# Shaping a nanobody against a bacterial toxin

The target, a bacterial toxin or one domain of it: MEYFDWNEIKNSKLKREREIGFEQAVEAITSDNLIKVEKNPSKKYPNQHIYIININNYCYLVPFVKDDNKVFLKTIIPSRKATKKYIKNL

The starting binder, a nanobody: EVQLVESGGGVVQPGRSLRLSCAASGFTFSLAYMHWVRQAPGKGLEWIGNILSEDLISYNPSLKSLVTISRDDSTNTLYLQMNSLRAEDTAIYYCARGGVLFGSGVVTREYFRSWGKGTLVTVSS

Predicted starting complex, target first:
């Protein structure tokens, strides 16, 4: 069985600071709001992938690690670069 | 409109293999998590596995040795290869789009955004 998981202290902090938590990220990942999935090119994080998602016409990067059936979401990063690349100006 | 159409079901003898197909339309197939789910007679839904990409495939641990999930994004088709079929593999097999699965709990139809109508596989001597 596959499942999404995360650090709950991190989720609470994200909700306070950005009003976006991992639950909203999962909704986007599993819907038409998933823009892309990339392998992280950084040597610092060689086993990590990144979801690129659209929430409210803004793009977020969600780094994650997959171990067997567990997809662990690390954080949610707003990205102006990805927004300019994938979202047309409104 | 989203459409998911399973095919390839039928009656097969125990020990044989079978490949099911799911033709998809009405959404960007290459960016969707796609799932296989089955329902045996008188039982609940059982998740078989999912795929987002060739690097991101997950299986139900109890079925992992018996099944292979693949996709062809050029033809918008999802596949389930099943090997060494047993009588307990008799079920309606569904493909499903998207959705969230938590823990080892019961799978319900509400977890998925779209469902096919299913294809019946009967494993009988």
């Amino acid at each position: 069985m596959e499942y999404f998981d995360w650090n709950e202290i991190k989720n609470s902090k994200l909700k306070r600071e950005r009003e976006i938590g991992f639950e909203q990220a999962v909704e986007a990942i599993t819907s038409d709001n998933l823009i892309k999935v990339e392998k992280n090119p950084s040597k610092k994080y060689p086993n990590q992938h990144i979801y690129i998602i659209n929430i409210n016409n803004y793009c977020y990067l969600v780094p994650f690690v997959k171990d067997d059936n567990k997809v662990f979401l690390k954080t949610i990063i707003p990205s102006r670069k990805a927004t300019k690349k994938y979202i047309k100006n409104l | 409109e989203v459409q998911l159409v399973e095919s390839g079901g039928g009656v097969v003898q125990p020990g044989r293999s079978l490949r099911l197909s799911c033709a998809a339309s009405g959404f960007t197939f290459s960016l969707a998590y796609m799932h296989w789910v089955r329902q045996a007679p008188g039982k609940g839904l059982e998740w078989i596995g999912n795929i987002l990409s060739e690097d991101l495939i997950s299986y139900n641990p109890s079925l992992k040795s018996l099944v292979t999930i693949s996709r062809d994004d050029s033809t918008n088709t999802l596949y389930l290869q099943m090997n060494s079929l047993r009588a307990e593999d008799t079920a309606i097999y569904y493909c499903a789009r998207g959705g969230v699965l938590f823990g080892s709990g019961v799978v319900t139809r509400e977890y998925f955004r779209s469902w096919g109508k299913g294809t019946l596989v009967t494993v009988s001597s």

The site takes in the target's N-terminal segment, a helix bearing Val26, Glu27, Ile29 and Thr30, and strands carrying Ile35, Val37, Tyr51, Phe64 and Lys66. The nanobody meets it with its framework and its three binding loops, CDR1, CDR2 and CDR3. Numbering is sequential along each chain and follows no antibody scheme.

All structures and effects on binding here are computed guesses, presumably reasonable but not measured. Each design modifies the running best, initially the starting nanobody, and only improvements are carried forward.

## Design 1

If histidine in place of Arg113 were adopted, would it be worth keeping?

Result: Not especially; predicted binding barely changes. This CDR3 residue still rests against target Ser31, and a new hydrogen bond to the backbone of target Thr30 brings no evident advantage.

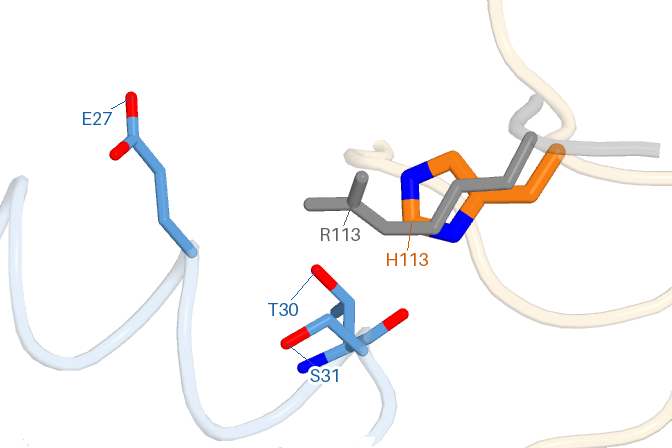
Histidine (orange) in place of Arg113 (gray), with target Glu27, Thr30 and Ser31 (blue). Only one of the repeated predictions is pictured each time, with dashes for its possible hydrogen bonds; the text counts only contacts that most of the models share.

## Design 2

Is it true that alanine in place of Gly99 would leave binding unaffected?

Result: Yes, predicted binding is essentially unaffected. With or without the extra methyl group, this CDR3 residue only grazes target Thr30.

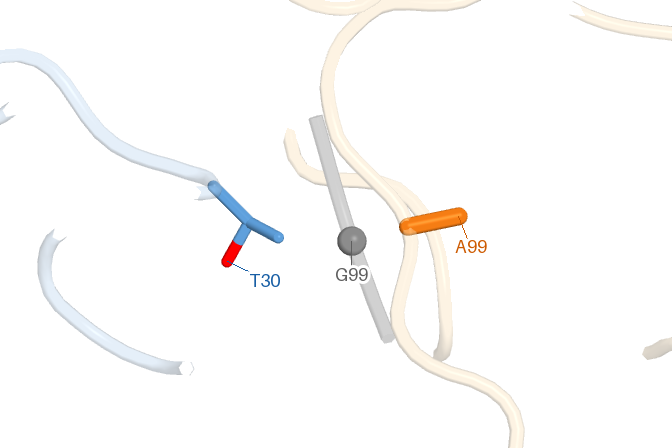
Alanine in place of Gly99, with target Thr30.

## Design 3

With methionine in place of Tyr33, is binding tightened or loosened?

Result: Greatly loosened, by the prediction. In CDR1, tyrosine lies against target Ile29 and hydrogen-bonds to target Tyr51. The mutant cannot be placed reliably, which suggests that the rigid ring helps seat the binder as a flexible chain cannot.

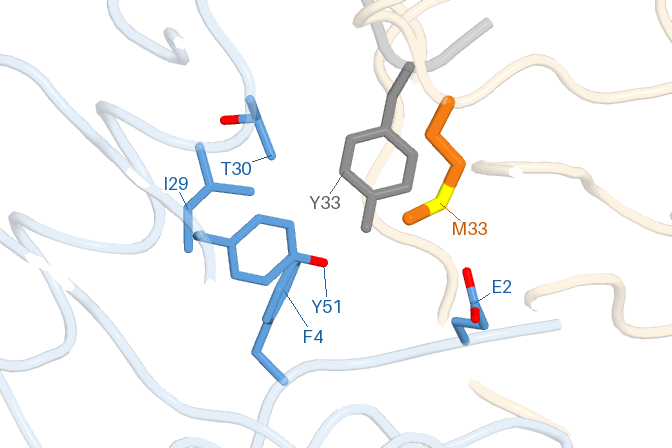
Methionine in place of Tyr33, with target Phe4, Ile29 and Tyr51.

## Design 4

Would serine in place of Leu56 and leucine in place of Gly99 be worth keeping?

Result: No, predicted binding declines sharply, and no dependable arrangement emerges. Serine may leave target Phe64 and Lys66 without the nonpolar cover that CDR2 gives them, or leucine may crowd target Thr30. The two effects cannot be separated.

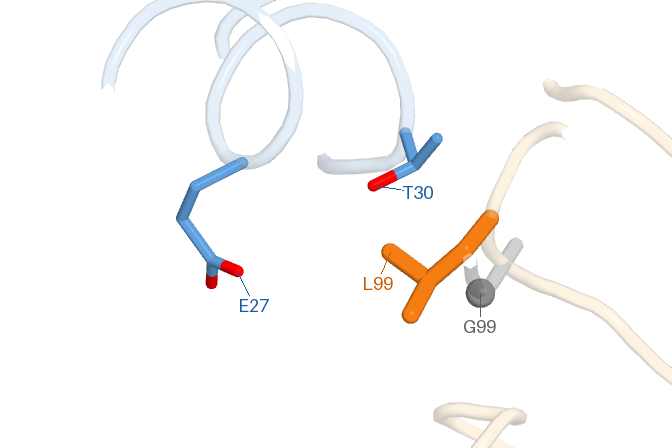
Leucine in place of Gly99, overlaid on the earlier pose, with target Thr30.

## Design 5

Is it true that histidine in place of Ser58 would leave binding unaffected?

Result: No, predicted binding drops. The CDR2 serine hydrogen-bonds to target Glu2 and Lys66; histidine instead meets target Tyr3 and Asn69 and bonds to the backbone of target Asp67. Binder Asn50, Ile57 and Tyr59 lose their hydrogen bonds too, so the larger ring probably disrupts a closely fitted polar network.

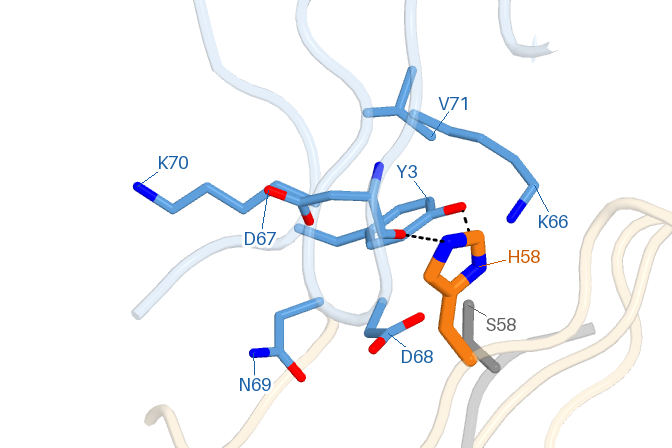
Histidine in place of Ser58, with target Tyr3, Lys66, Asp67 and Asn69.

## Design 6

With glutamine in place of Ile57 and tyrosine in place of Gly103, is binding tightened or loosened?

Result: Seemingly neither, as modelled. Position 57 bonds to target Lys66 through its own backbone, which glutamine preserves. Gly103 only brushes target Met1 and Tyr3, and tyrosine finds no lasting partner.

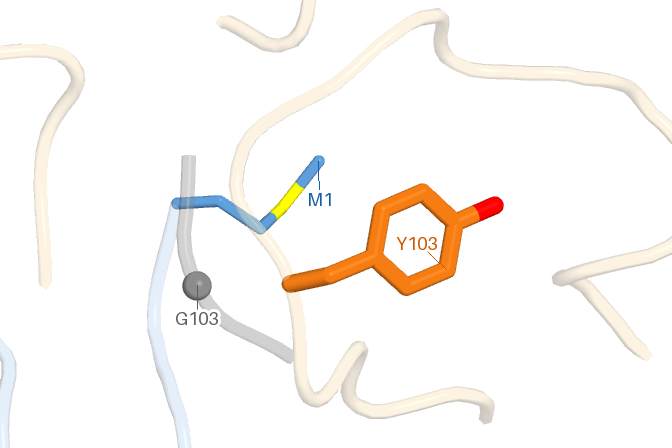
Tyrosine in place of Gly103, with target Met1.

## Design 7

Would asparagine in place of Leu31 and arginine in place of Phe102 be worth keeping?

Result: Yes, predicted binding improves, and both mutations enter the running best. In CDR1, position 31 trades packing against target Ile35 for a hydrogen bond to its backbone. In CDR3, arginine retains phenylalanine's contact with target Trp6, while its positive tip forms salt bridges with target Asp5 and Glu8. Either mutation could supply the gain.

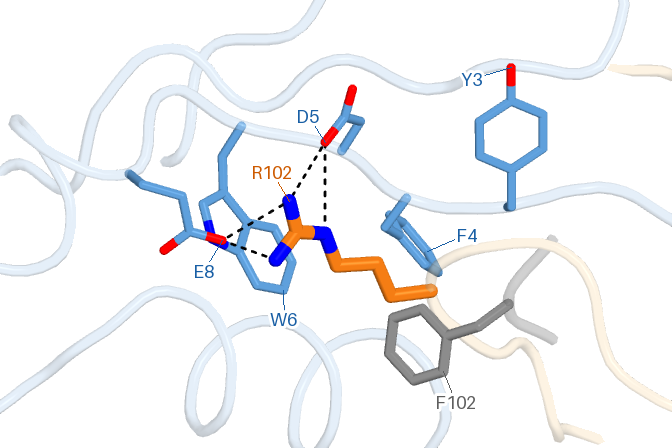
Arginine in place of Phe102, with target Asp5, Trp6 and Glu8.

## Design 8

Is it true that phenylalanine in place of Arg113 would leave binding unaffected?

Result: Yes, essentially, in the prediction. Arginine's salt bridge to target Glu27 and hydrogen bonds to the helix backbone give way to packing against target Asp32. Binder Tyr33 also leaves target Ile29 and Tyr51 for Leu34. New packing may offset the losses; Arg113 stays.

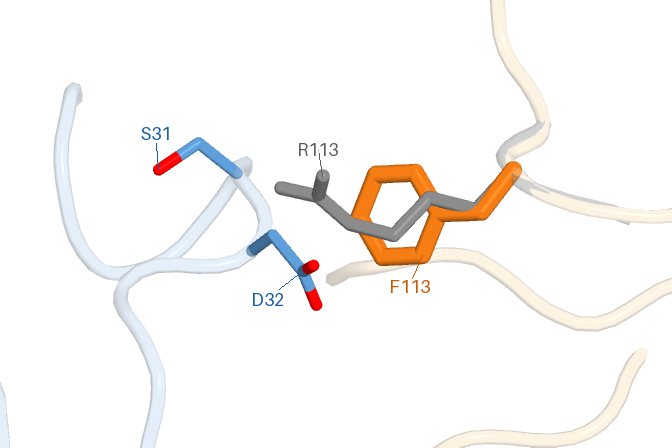
Phenylalanine in place of Arg113, the old binder overlaid on the new pose, with target Ser31 and Asp32.

## Design 9

With serine in place of Ala32 and tryptophan in place of Val100, is binding tightened or loosened?

Result: Tightened, by the prediction, and both join the running best. Valine scarcely reaches target Val26 and Thr30, whereas tryptophan's broad ring lies against both and against target Phe4. Position 32 makes no stable contact either way. Added burial is a plausible explanation, though neither mutation is tested alone.

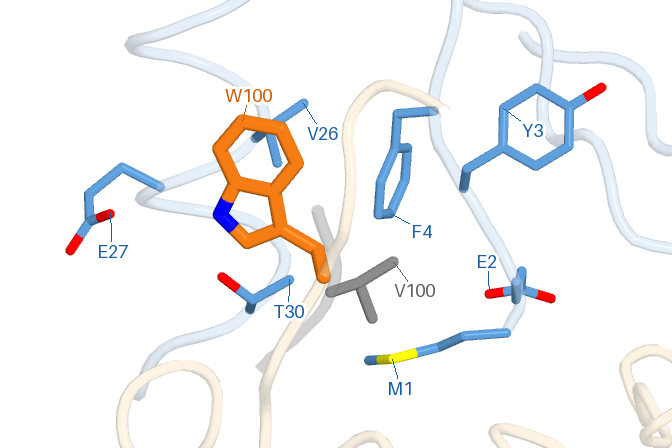
Tryptophan in place of Val100, with target Phe4, Val26 and Thr30.

## Design 10

Would serine in place of Gly98 and asparagine in place of Gly99 be worth keeping?

Result: No, predicted binding declines. Both positions still only skim target Thr30, while binder Arg113 loses some of its hold on target Glu27 and Thr30. The larger side chains may distort this stretch of CDR3.

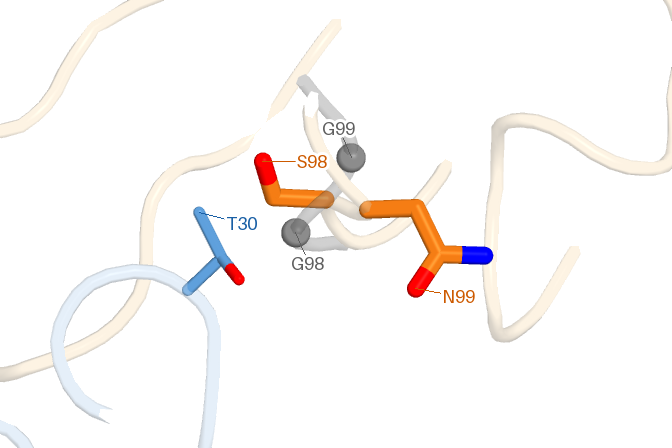
Serine in place of Gly98 and asparagine in place of Gly99, with target Thr30.

## Design 11

Is it true that glycine in place of Arg102 would leave binding unaffected?

Result: Yes, computed binding is about the same, and Arg102 stays. Its contacts with target Asp5, Trp6 and Glu8 vanish, but others appear, including a backbone hydrogen bond between binder Gly99 and target Thr30. These may compensate, or the salt bridges may contribute little, as is common where water competes.

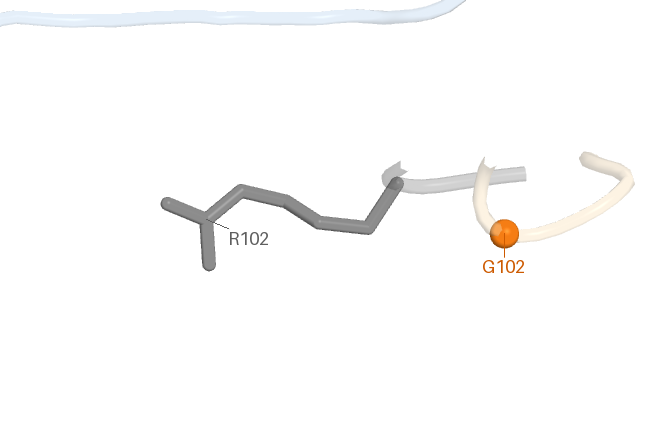
Glycine in place of Arg102, the old binder overlaid on the new pose.

## Design 12

With arginine in place of both Asn31 and Tyr33, is binding tightened or loosened?

Result: Much loosened, as modelled, with no trustworthy placement. The original pair engages target Ile35, Ile29 and Tyr51, and long, charged side chains probably suit that largely nonpolar surface poorly.

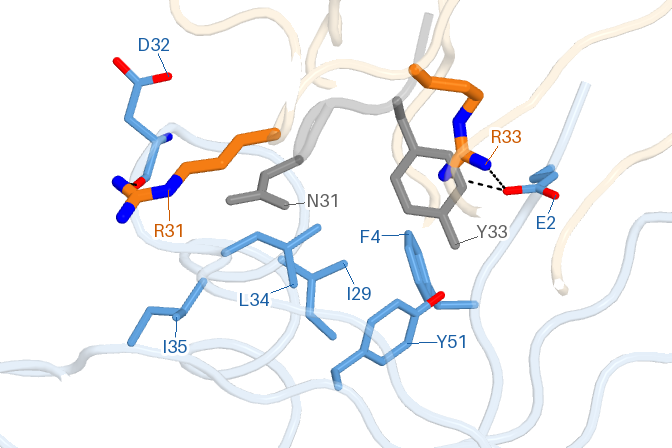
Arginine in place of Asn31 and Tyr33, with target Ile29, Ile35 and Tyr51.

## Design 13

Would tyrosine in place of Asn50 and glutamate in place of Asp55 be worth keeping?

Result: No, predicted binding falls steeply. Tyrosine leans on target Glu2 where asparagine offers a hydrogen bond, and binder Ser58 switches a bond from target Lys66 to Asn69. Position 55 remains marginal beside target Lys39 and His49. Crowding of the polar network is a possible cause.

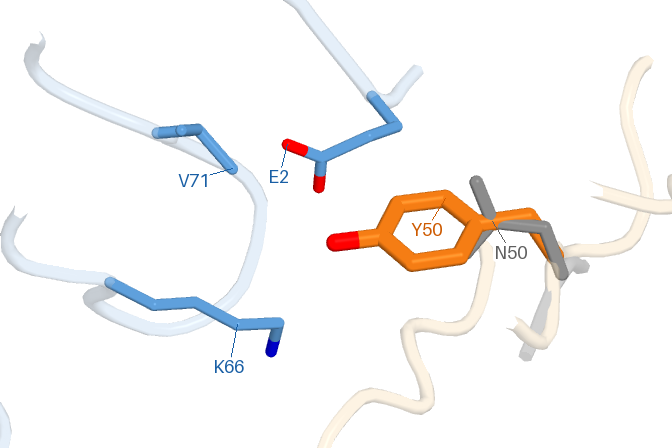
Tyrosine in place of Asn50, with target Glu2, Lys66 and Val71.

## Design 14

Is it true that tryptophan in place of Asn31 and tyrosine in place of Arg102 would leave binding unaffected?

Result: No, predicted binding drops sharply. Tryptophan rests on target Ile35 without the backbone hydrogen bond, and tyrosine gives up target Asp5, Trp6 and Glu8. Since glycine sheds those same contacts harmlessly, suspicion falls on position 31 or on the fit of the two rings.

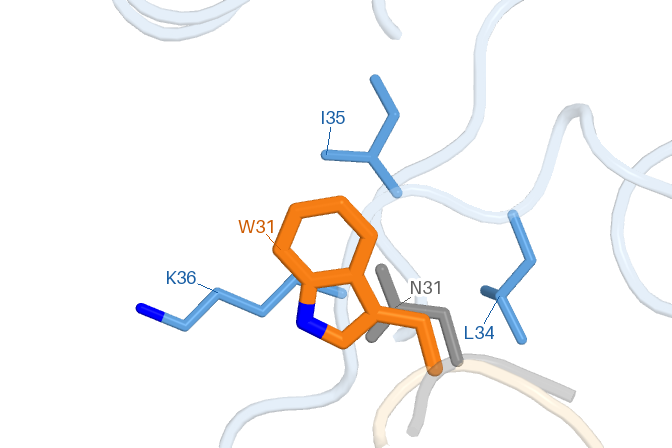
Tryptophan in place of Asn31, with target Leu34, Ile35 and Lys36.

## Design 15

With valine in place of Phe112 and glutamine in place of Arg113, is binding tightened or loosened?

Result: Greatly loosened, by the prediction. Valine loses phenylalanine's contact with target Met1, and glutamine releases target Glu27 and Thr30, retaining only Ser31. Position 113 tolerates other replacements in earlier designs, so the missing ring may matter more.

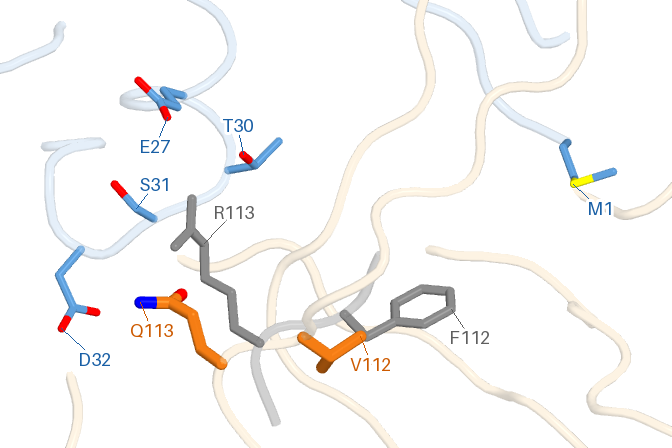
Valine in place of Phe112 and glutamine in place of Arg113, with target Met1, Glu27, Thr30 and Ser31.

## Design 16

Would methionine in place of Tyr33 and lysine in place of Phe112 be worth keeping?

Result: No, predicted binding declines severely. The binder shifts: position 33 moves from target Ile29 and Tyr51 to target Glu2 and Lys66, and position 112 loses target Met1. This again suggests that one or both rings help position the nanobody.

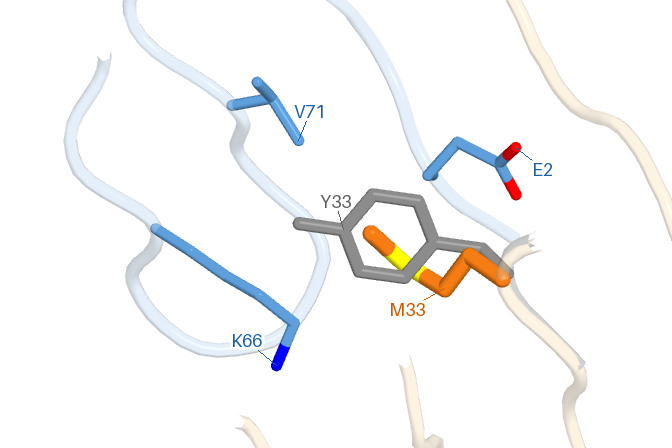
Methionine in place of Tyr33, the old binder overlaid on the new pose, with target Glu2 and Lys66.

## Design 17

Is it true that leucine in place of Tyr111 would leave binding unaffected?

Result: No, predicted binding rises, giving a new running best. Tyrosine has no stable target contact, and leucine merely grazes target Met1. The benefit may be indirect, through a resettling of CDR3, since binder Trp100 gains packing against target Trp6 and a hydrogen bond to target Glu27.

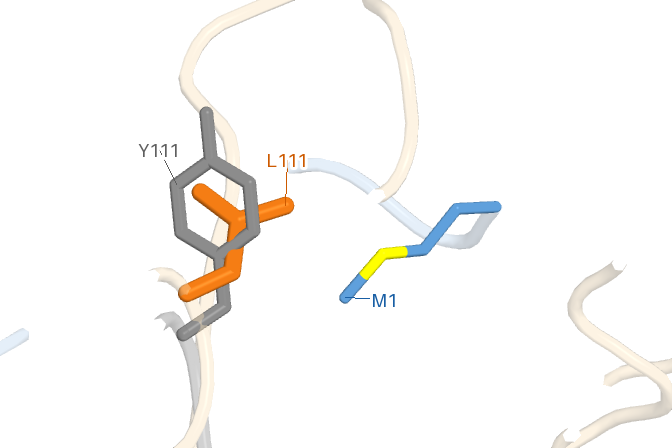
Leucine in place of Tyr111, with target Met1.

## Design 18

With threonine in place of Leu101, is binding tightened or loosened?

Result: Tightened, as modelled, and threonine joins the running best. Both residues lie against target Met1 and Tyr3 and share a backbone-to-backbone hydrogen bond with target Phe4. The contacts do not explain the gain, though threonine's preference for extended backbones might help.

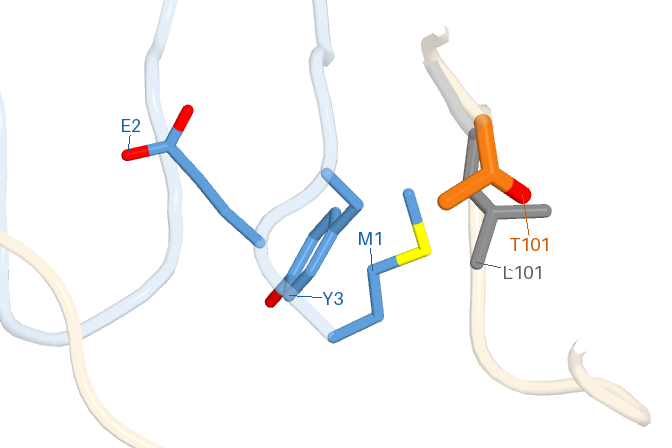
Threonine in place of Leu101, with target Met1, Glu2 and Tyr3.

## Design 19

Would tryptophan in place of Leu52 and arginine in place of Thr101 be worth keeping?

Result: No, predicted binding declines sharply. Arginine preserves threonine's contacts and adds a hydrogen bond to the backbone of target Met1. Tryptophan keeps target Leu34 and Val37 but loses Tyr51, while binder Leu56 leaves target His49 and Phe64, and binder Asn31 loses its hydrogen bond. Extra bulk may pry this patch apart, though neither mutation is isolated.

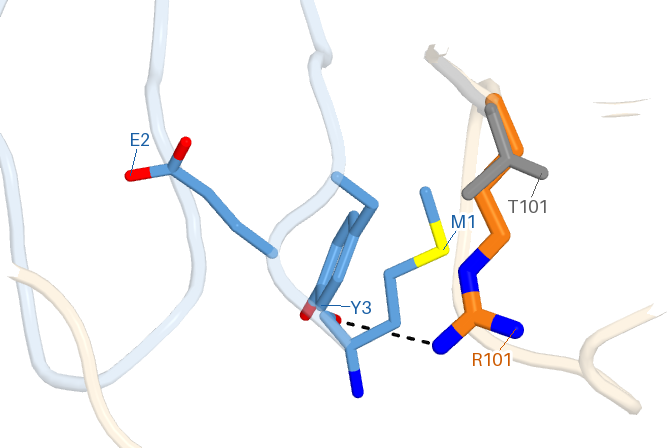
Arginine in place of Thr101, with target Met1, Glu2 and Tyr3.

## What does this target want?

The overall best is design 18: EVQLVESGGGVVQPGRSLRLSCAASGFTFSNSYMHWVRQAPGKGLEWIGNILSEDLISYNPSLKSLVTISRDDSTNTLYLQMNSLRAEDTAIYYCARGGWTRGSGVVTRELFRSWGKGTLVTVSS

It carries Asn31, Ser32, Trp100, Thr101, Arg102 and Leu111, has a confidently modelled interface, and is predicted to bind far better than the start.

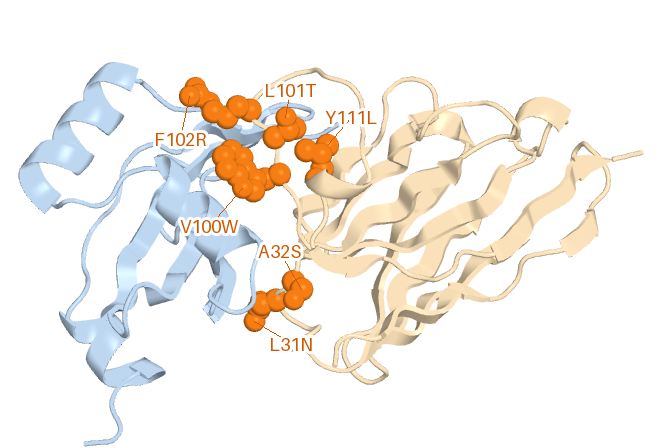
The final complex, with the target pale blue, the binder pale orange and the mutated side chains as orange spheres.

The predictions favor a nonpolar core: tyrosine at binder position 33 against target Ile29 and Tyr51, tryptophan at 100 between the target's helix and N-terminal segment, and probably phenylalanine at 112 against target Met1 and leucines at 52 and 56 around target Val37.

Around that core they favor compact polar residues: binder Asn50 and Ser58 for the network involving target Glu2 and Lys66, binder Asn31 for the backbone of target Ile35, and binder Thr101 alongside target Phe4. Leucine is preferred to tyrosine at binder position 111 despite little contact, whereas the well-connected arginines at 102 and 113 each tolerate some replacement.

The predictions argue against replacing the binder's Tyr33, enlarging Ser58, or enlarging Gly98 and Gly99 together. Less certainly, because the evidence comes from paired mutations, they also disfavor bulky side chains at binder positions 31, 50 and 52.